# Designing a minibinder against a helical polyprotein site

A histidine ringed by the binder's aromatic side chains marks this site, a long helical surface on a polyprotein (the sequence shown may be just one domain of it). The binder is a helical minibinder of 73 residues.

Target sequence: MESIEYIRVQYQELRKIRLDQISCKLAALETFIKDMEDDVQKHSTMMLDFATALNDEGTYNTVSDQYAESMASLRAAKESLRAAMFHAAQSMYHGAPANLINVGAIEHENQGL

Starting binder: MTPDEIADKLAAALRDGNPDDVAEGIAFLIRDAREFYREQAKAFGDPEFYQQLERRLDAGERILREEFGIEVE

Predicted structure:
């Protein structure tokens, strides 16, 4: 019982460390995506201003479509990052200890041989 | 990779919740963004803005390489 409890405590501590590492990595990517959103918006504004000044409706529409596609991709990346953070946090509660529980049950059963 | 293919890759990563799949999707996004903005730079010649954008993409590639072990092609 004490050896199983010690293993569970060590596993919980390792899981917390791994979650913190994953969360930091995902946060760095989220910051990058937000900065890219700003750069894409600046570029599109610049290009739309040029197209307007030239009365170039074709270029205006092309730039508008390219902006929408770029922002859709960045939004999808941002949503995927948030989902990955949520699933990592959820795993601390619901799923990942099953391997330790099974190992503990196997060890107890084997020792009873 | 097309914008639709990038979106499909990221949508699969969303359903999976796997951090490595999300990072791989962002790697494809960086590659396609770099190709697109280099073509824009040839056409429009605003080197300061496009140089800044290259540095931004380099920072994203650095995160993927150092934290996820992913090289952007």
């Amino acid at each position: 019982m004490e050896s199983i409890e010690y293993i569970r405590v060590q596993y919980q501590e390792l899981r917390k460390i791994r979650l913190d590492q994953i969360s930091c990595k995902l946060a760095a990517l989220e910051t990058f995506i937000k900065d890219m959103e700003d750069d894409v918006q600046k570029h599109s504004t610049m290009m739309l201003d040029f197209a307007t000044a030239l009365n170039d409706e074709g270029t205006y529409n092309t730039v508008s479509d390219q902006y929408a596609e770029s922002m859709a991709s960045l939004r999808a990346a941002k949503e995927s990052l948030r989902a990955a953070m949520f699933h990592a946090a959820q795993s601390m509660y619901h799923g990942a200890p099953a391997n330790l529980i099974n190992v503990g049950a196997i060890e107890h059963e084997n020792q009873g041989l | 990779m097309t914008p639709d293919e990038i979106a499909d890759k990221l949508a699969a990563a969303l359903r999976d919740g796997n951090p490595d799949d999300v990072a791989e999707g962002i790697a494809f996004l960086i590659r396609d963004a770099r190709e697109f903005y280099r073509e824009q730079a040839k056409a429009f010649g605003d080197p300061e803005f496009y140089q800044q954008l290259e540095r931004r993409l380099d920072a994203g590639e650095r995160i993927l390489r150092e934290e996820f072990g992913i090289e952007v092609e």

All structures and outcomes here are computed predictions, and none has been checked by experiment.

The histidine is the target's H43, and at the start the binder surrounds it with Y37, Q40, F49 and Y50. Further along, the binder's second and third helices cover a hydrophobic stretch formed by target L29, F32, I33 and M36, while its first helix rests on target A76 and A77. Mutations always refer to the binder. Each candidate is built on the baseline, the best design so far, and compared with it.

## 1. F49Q and F68L

With F49Q and F68L, the candidate ranks far worse. In the baseline, binder F49 lies against target H43, and binder F68 against target K25 and L29. No reliable pose emerges for the variant, so its contacts are unknown. Removing an aromatic ring from each end of the third helix may leave too little nonpolar surface.

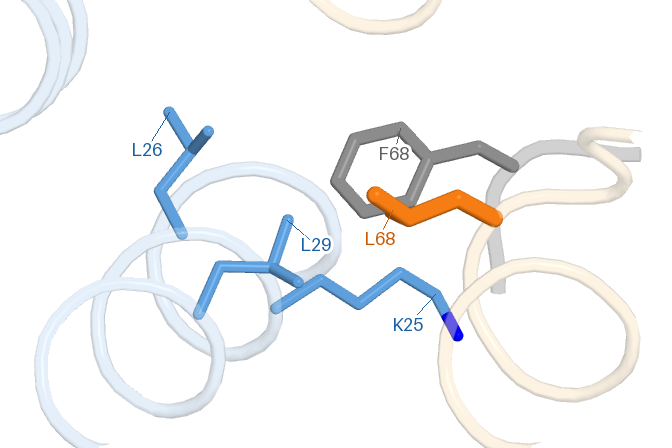
F68L near target K25, L26 and L29, with the old side chain gray, the new one orange and target residues blue. Each close-up shows one of several predicted models, with close polar atoms joined by dashes; the text goes by what most predictions agree on, which may be fewer bonds.

## 2. L10F, L29V and F49Y

The predicted effect of L10F, L29V and F49Y is strongly negative. Binder L10 sits on target A76 and A77, but in the shifted pose F10 finds no stable partner. Binder L29 packs against target S73 and L74, whereas the shorter valine only grazes S73 and A77. Y49 still meets target H43. Binder I26 also loses target F32 and I33, so the damage may come from the overall displacement.

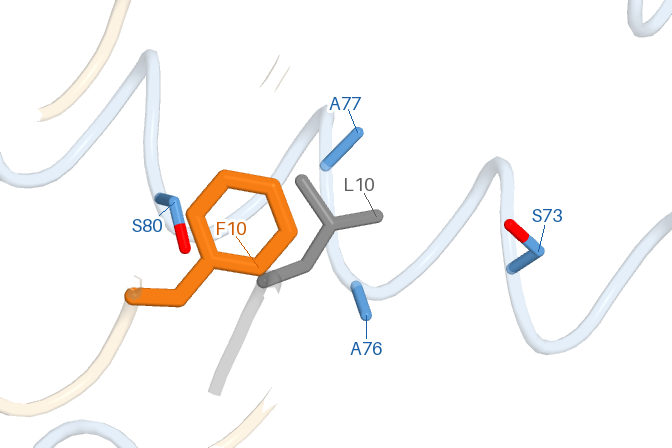
L10F beside target S73, A76, A77 and S80.

## 3. I6H and G60I

Combining I6H with G60I gives a design that ranks far worse. Binder I6, in the first helix, only brushes target S73, as G60 in the third does target F32. The variant cannot be placed with confidence. One possibility is that glycine leaves room for F32 that a branched side chain would take away.

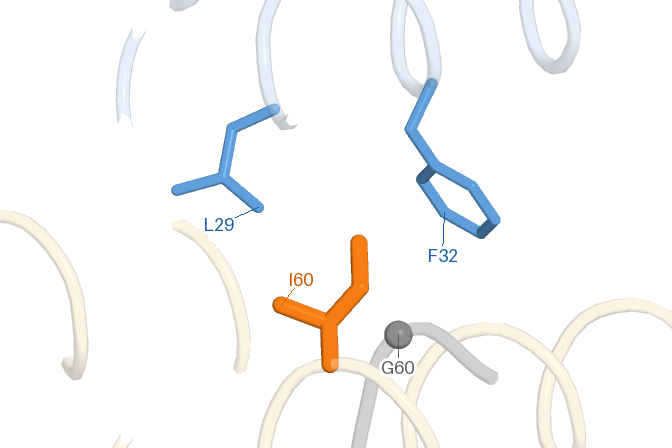
G60I near target L29 and F32.

## 4. L14F and I26M

L14F and I26M have a large negative predicted effect. Binder L14 touches target A83, and binder I26 nestles among target L29, F32, I33 and L81. The new pose is too uncertain to read. Flexible methionine may fill that hydrophobic patch less well than isoleucine, though the added bulk at 14 could also be responsible.

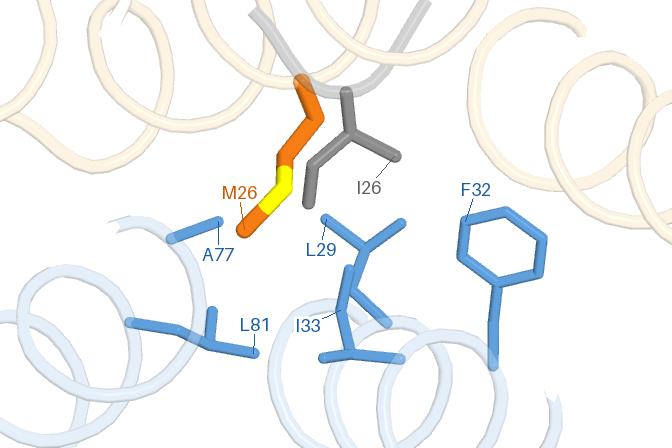
I26M among target L29, F32, I33, A77 and L81.

## 5. L10F and D46F

The candidate carrying L10F and D46F ranks better. Binder F10 keeps the leucine's packing on target A76 and A77 and its backbone hydrogen bond to S80. In the loop before the third helix, binder D46 hardly reaches target M46, but phenylalanine there packs against target M46, M47 and F50. Binder F49 also gains target K42 and M46, while P3 and L14 lose their packing on target E69 and A83.

Replacing a charge with a ring beside a nonpolar patch is a plausible source of the gain, although neither mutation is tested alone. Both enter the baseline.

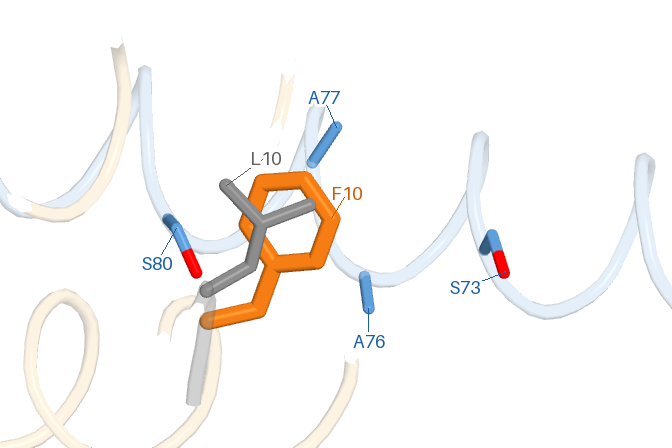
L10F with target S73, A76, A77 and S80.

## 6. Y37I, Q40P and F68Y

Y37I, Q40P and F68Y leave the design ranking far worse, with no dependable pose. Binder Y37 and Q40 both flank target H43 in the baseline, and F68 covers target K25 and L29. Proline lacks the backbone NH that a helix needs, so it may distort the second helix just where it meets the histidine.

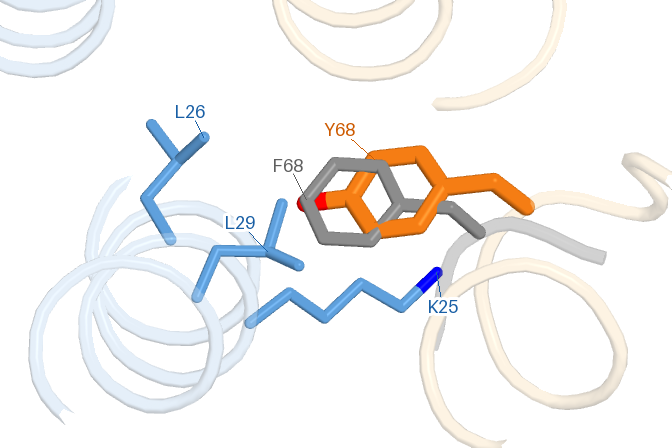
F68Y next to target K25, L26 and L29.

## 7. I6V, F36Y and Y37E

For I6V, F36Y and Y37E, the predicted effect is strongly negative. Binder position 6 goes from slight contact to nothing consistent. Binder F36 packs on target H43, T62 and Q66, while Y36 keeps only Q66 and hydrogen-bonds to it. E37 loses the tyrosine's contact with target H43, and binder Q40 lets go of it too. Thinner packing around the histidine probably outweighs the new bond.

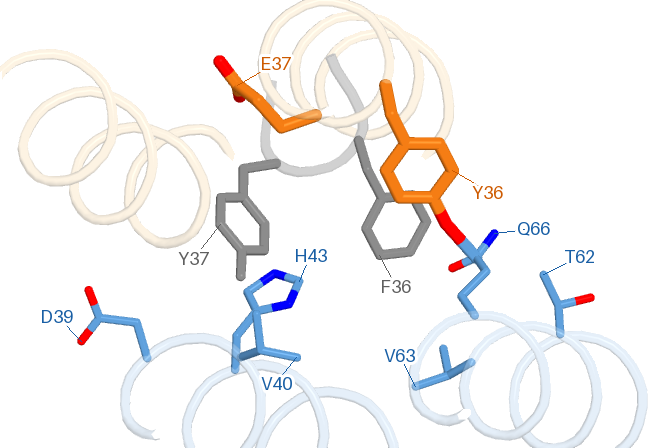
F36Y and Y37E with target D39, V40, H43, T62, V63 and Q66.

## 8. P3Q and L14A

With P3Q and L14A, the ranking is essentially unchanged. Binder P3 skims target E69, and glutamine instead forms a hydrogen bond to target S73. Binder L14, now against target E79, shrinks to an alanine that scarcely reaches S80 and A83. These first-helix contacts may be minor, or the changes may cancel. The baseline stays.

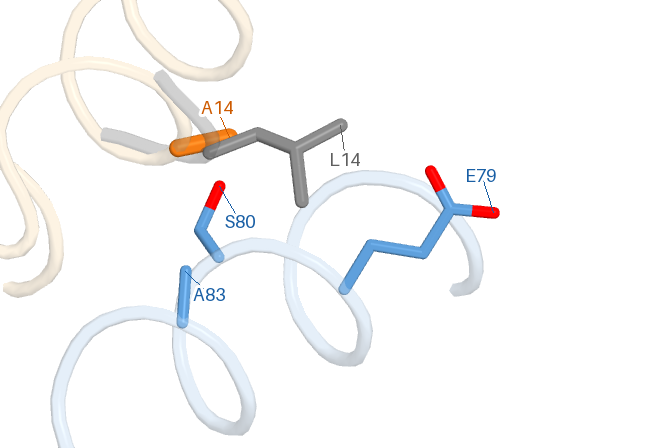
L14A near target E79, S80 and A83.

## 9. Y37F, Y50R and L57N

A candidate with Y37F, Y50R and L57N ranks far worse. Binder Y37 and Y50 pack against target H43, with Y50 also hydrogen-bonding to it, and binder L57 covers target M36. No trustworthy pose results. Losing the Y50 ring and setting a polar amide against methionine are both plausible costs.

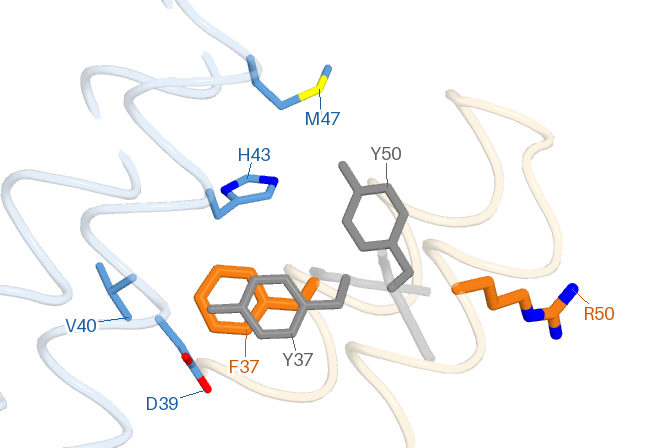
Y37F and Y50R, laid onto the earlier design's pose, with target D39, V40, H43 and M47.

## 10. A7R and R34S

The pair A7R and R34S has a large negative predicted effect, and the pose becomes uncertain. Neither binder A7, in the first helix, nor R34, in the second, holds a consistent target contact in the baseline. The contacts do not explain this result.

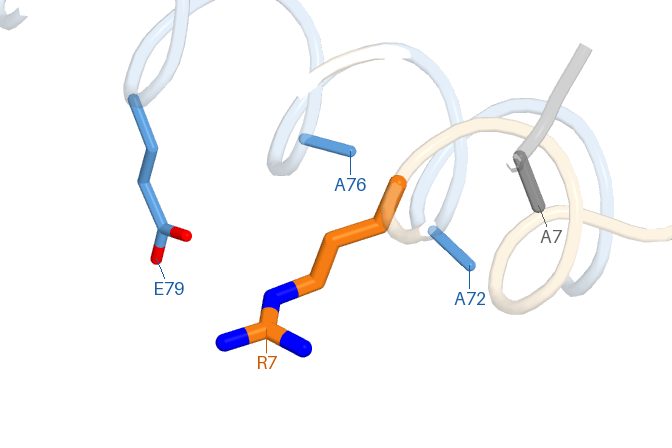
A7R, laid onto the earlier design's pose, near target A72, A76 and E79.

## 11. L29G and F49L

L29G with F49L ranks worse. Glycine gives up binder L29's packing on target S73 and may also loosen the helix. Binder F49 spans target K42, H43 and M46, whereas leucine packs on M47 and makes a backbone hydrogen bond with H43. The binder shifts, and its F10 comes away from target A76, A77 and S80.

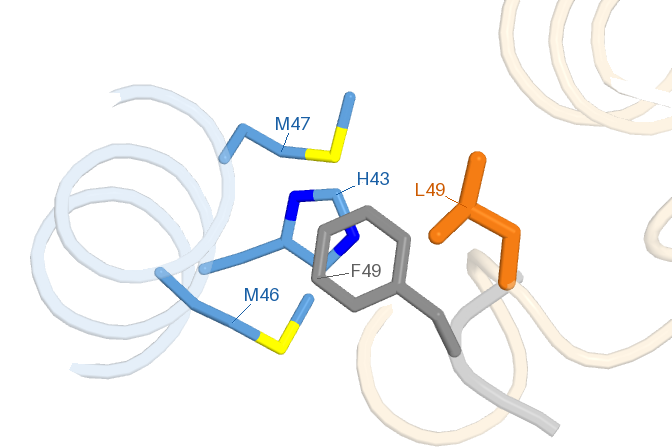
F49L with target H43, M46 and M47, the old binder laid onto the new pose.

## 12. F36M and L53T

The predicted effect of F36M and L53T is negative. Methionine at binder position 36 retains target Q66 but drops H43 and T62. Threonine at 53 trades the leucine's packing on target D39 and H43 for a hydrogen bond to H43, and binder Y50 loses its own bond to that residue. A new polar contact seems a poor substitute for close packing here.

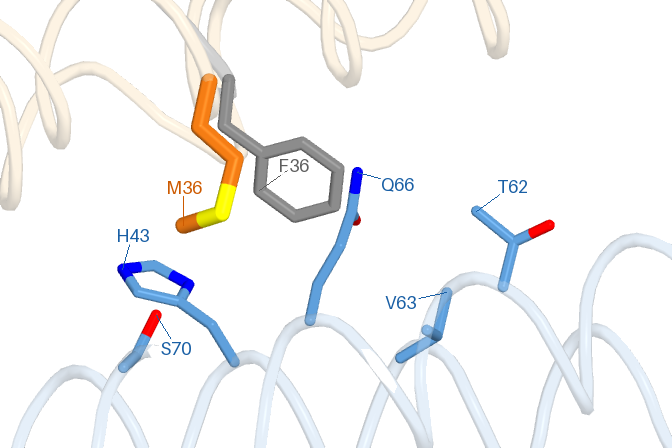
F36M among target H43, T62, V63, Q66 and S70.

## 13. P19A, L29E and Y50F

After P19A, L29E and Y50F, the design ranks far worse and its pose moves. Binder A19 packs on target L26, which proline only brushed, but binder E29 barely reaches target S73. Phenylalanine at binder position 50 lacks the hydroxyl for the bond to target H43 and ends up grazing target Y67. Binder F10 again leaves its site, suggesting that the fit is disturbed at both ends.

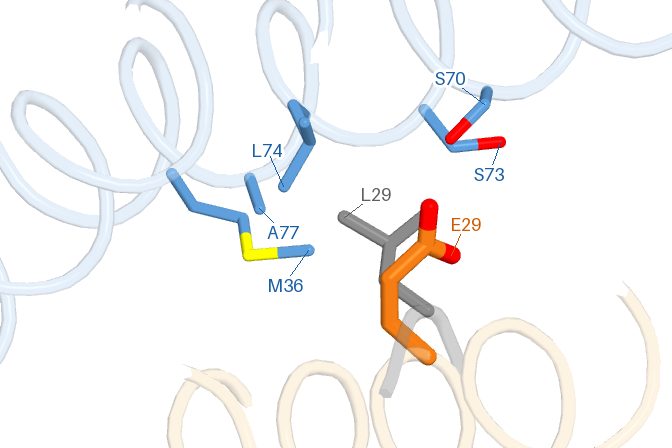
L29E with target M36, S70, S73, L74 and A77.

## 14. A7R, F36Y and F44Y

A7R, F36Y and F44Y together have a positive predicted effect. Binder R7, like the alanine, has no lasting target contact. Y36 packs on target H43 and Q66, giving up T62. At the end of the second helix, Y44 preserves the phenylalanine's packing on target M47, F50 and T59 and adds a hydrogen bond to T59. Binder Q40 gains a hydrogen bond to target H43, while F49 loses target K42.

Adding a polar bond while keeping the ring may be what helps, but no single mutation can be credited. A7R and F36Y each appeared in a much poorer candidate, so their company evidently matters. All three join the baseline.

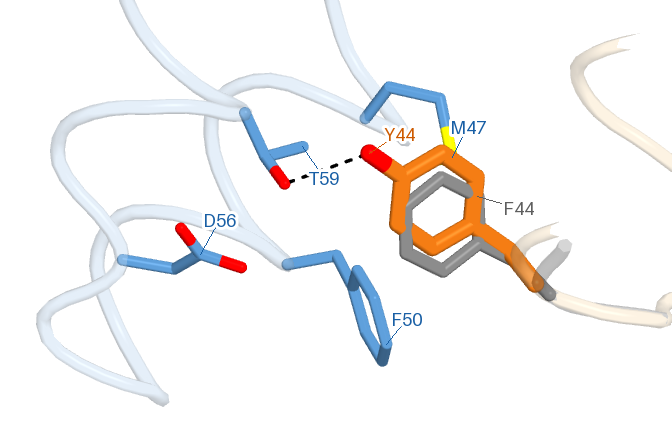
F44Y with target M47, F50, D56 and T59.

## 15. L64D and E67L

With L64D and E67L, the candidate ranks far worse and has no well-defined pose. In the third helix, binder L64 packs on target L29, and E67 lies along target K25 with a backbone hydrogen bond. The mutations put a charge beside the leucine and remove an acid beside the lysine, both likely mismatches.

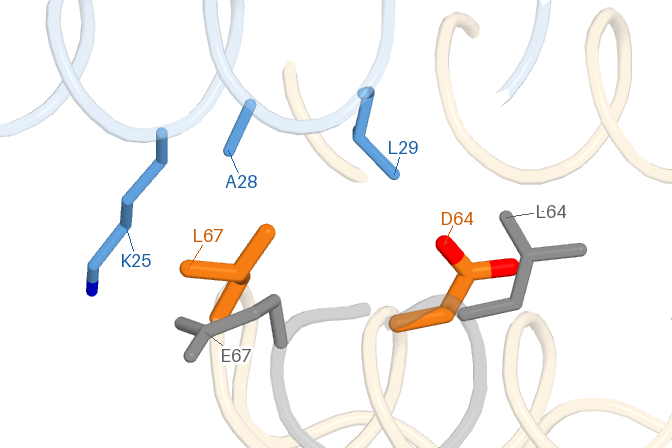
E67L and L64D near target K25, A28 and L29.

## 16. D16S and E67D

The predicted effect of D16S and E67D is about neutral. Binder position 16 loses only a glancing contact with target H87. D67 keeps both the packing and the backbone bond with target K25, so a shorter acid appears adequate. Elsewhere, binder R7 reaches target A72 and S73, while binder L29 and L64 lose packing. Neither mutation is kept.

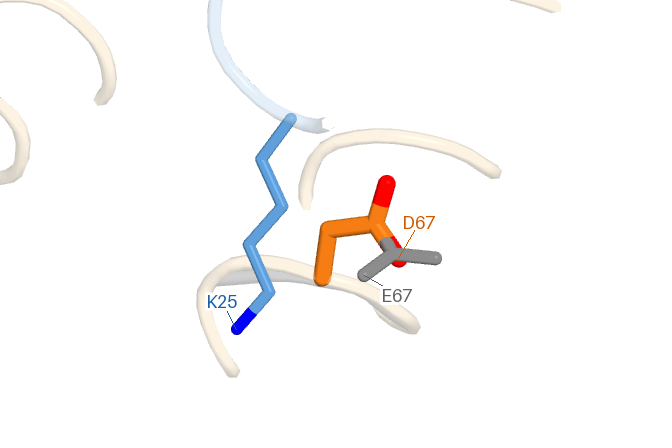
E67D beside target K25.

## 17. G17M, I26Y and L53I

G17M, I26Y and L53I produce a design that ranks far worse. Binder G17, in a loop, skims target A84 and H87, but methionine lands on target R15, R18, L19 and I22. Y26 keeps target L29, F32 and I33 and adds packing and a hydrogen bond at A77. I53 holds target D39 but loses H43. The pose shifts, carrying binder F10 over to target I7, Y11 and L100. The bulkier residues may force this less favorable arrangement.

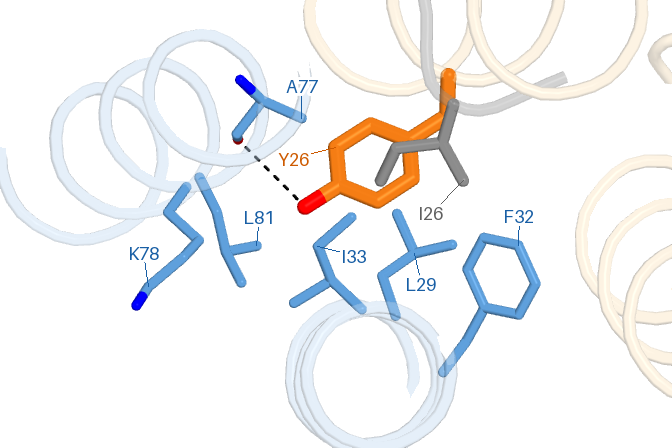
I26Y among target L29, F32, I33, A77, K78 and L81.

## 18. L29E, Y36R and Y44V

The combination of L29E, Y36R and Y44V ranks worse. Binder E29 swaps packing on target S73 for a hydrogen bond. R36 leaves target H43 and Q66 for a salt bridge with E69 and a hydrogen bond to S70. V44 still touches target M47 and T59 but loses F50 and the bond to T59. The pose moves and dislodges binder F10, and the new polar contacts apparently cannot make up for the lost packing.

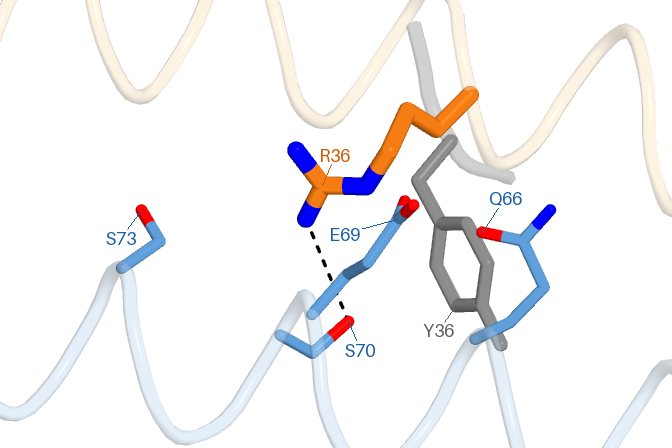
Y36R with target Q66, E69, S70 and S73, the old binder laid onto the new pose.

## The best design

Candidate 14 is the best overall, carrying A7R, L10F, F36Y, F44Y and D46F. It ranks far better than the start, and its interface is predicted with confidence.

Final binder: MTPDEIRDKFAAALRDGNPDDVAEGIAFLIRDAREYYREQAKAYGFPEFYQQLERRLDAGERILREEFGIEVE

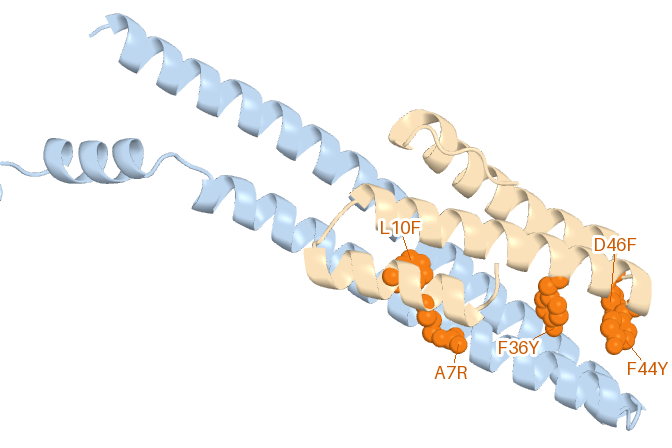
The final complex, with the target pale blue, the binder pale orange and the side chains that differ from the start as orange spheres.

## What the target wants

The predictions favor a closely packed, largely aromatic collar around target H43: binder Y36, Y37, F49, Y50 and L53, with hydrogen bonds from Q40 and Y50. Beside it, the target's M46, M47 and F50 patch suits rings at binder positions 44 and 46, with Y44 also bonding to target T59.

Along the hydrophobic stretch from target A28 to M36, the favored design keeps nonpolar binder residues: I26, I30, L57, I63, L64 and F68. Its charges face complementary ones, with binder R56 at target D35 and D39 and an acid at binder position 67 beside target K25. Binder F10 rests on target A76 and A77, and binder L29 on S73. Every candidate replacing that leucine shifts the pose and ranks lower.

Because mutations come in groups, the cautions are inferences. The predictions disfavor stripping rings from around the histidine, replacing packed hydrophobic residues with small or polar ones, putting proline within the second helix, and adding bulk at binder positions 26 or 60. New hydrogen bonds look most useful when the packing around them survives.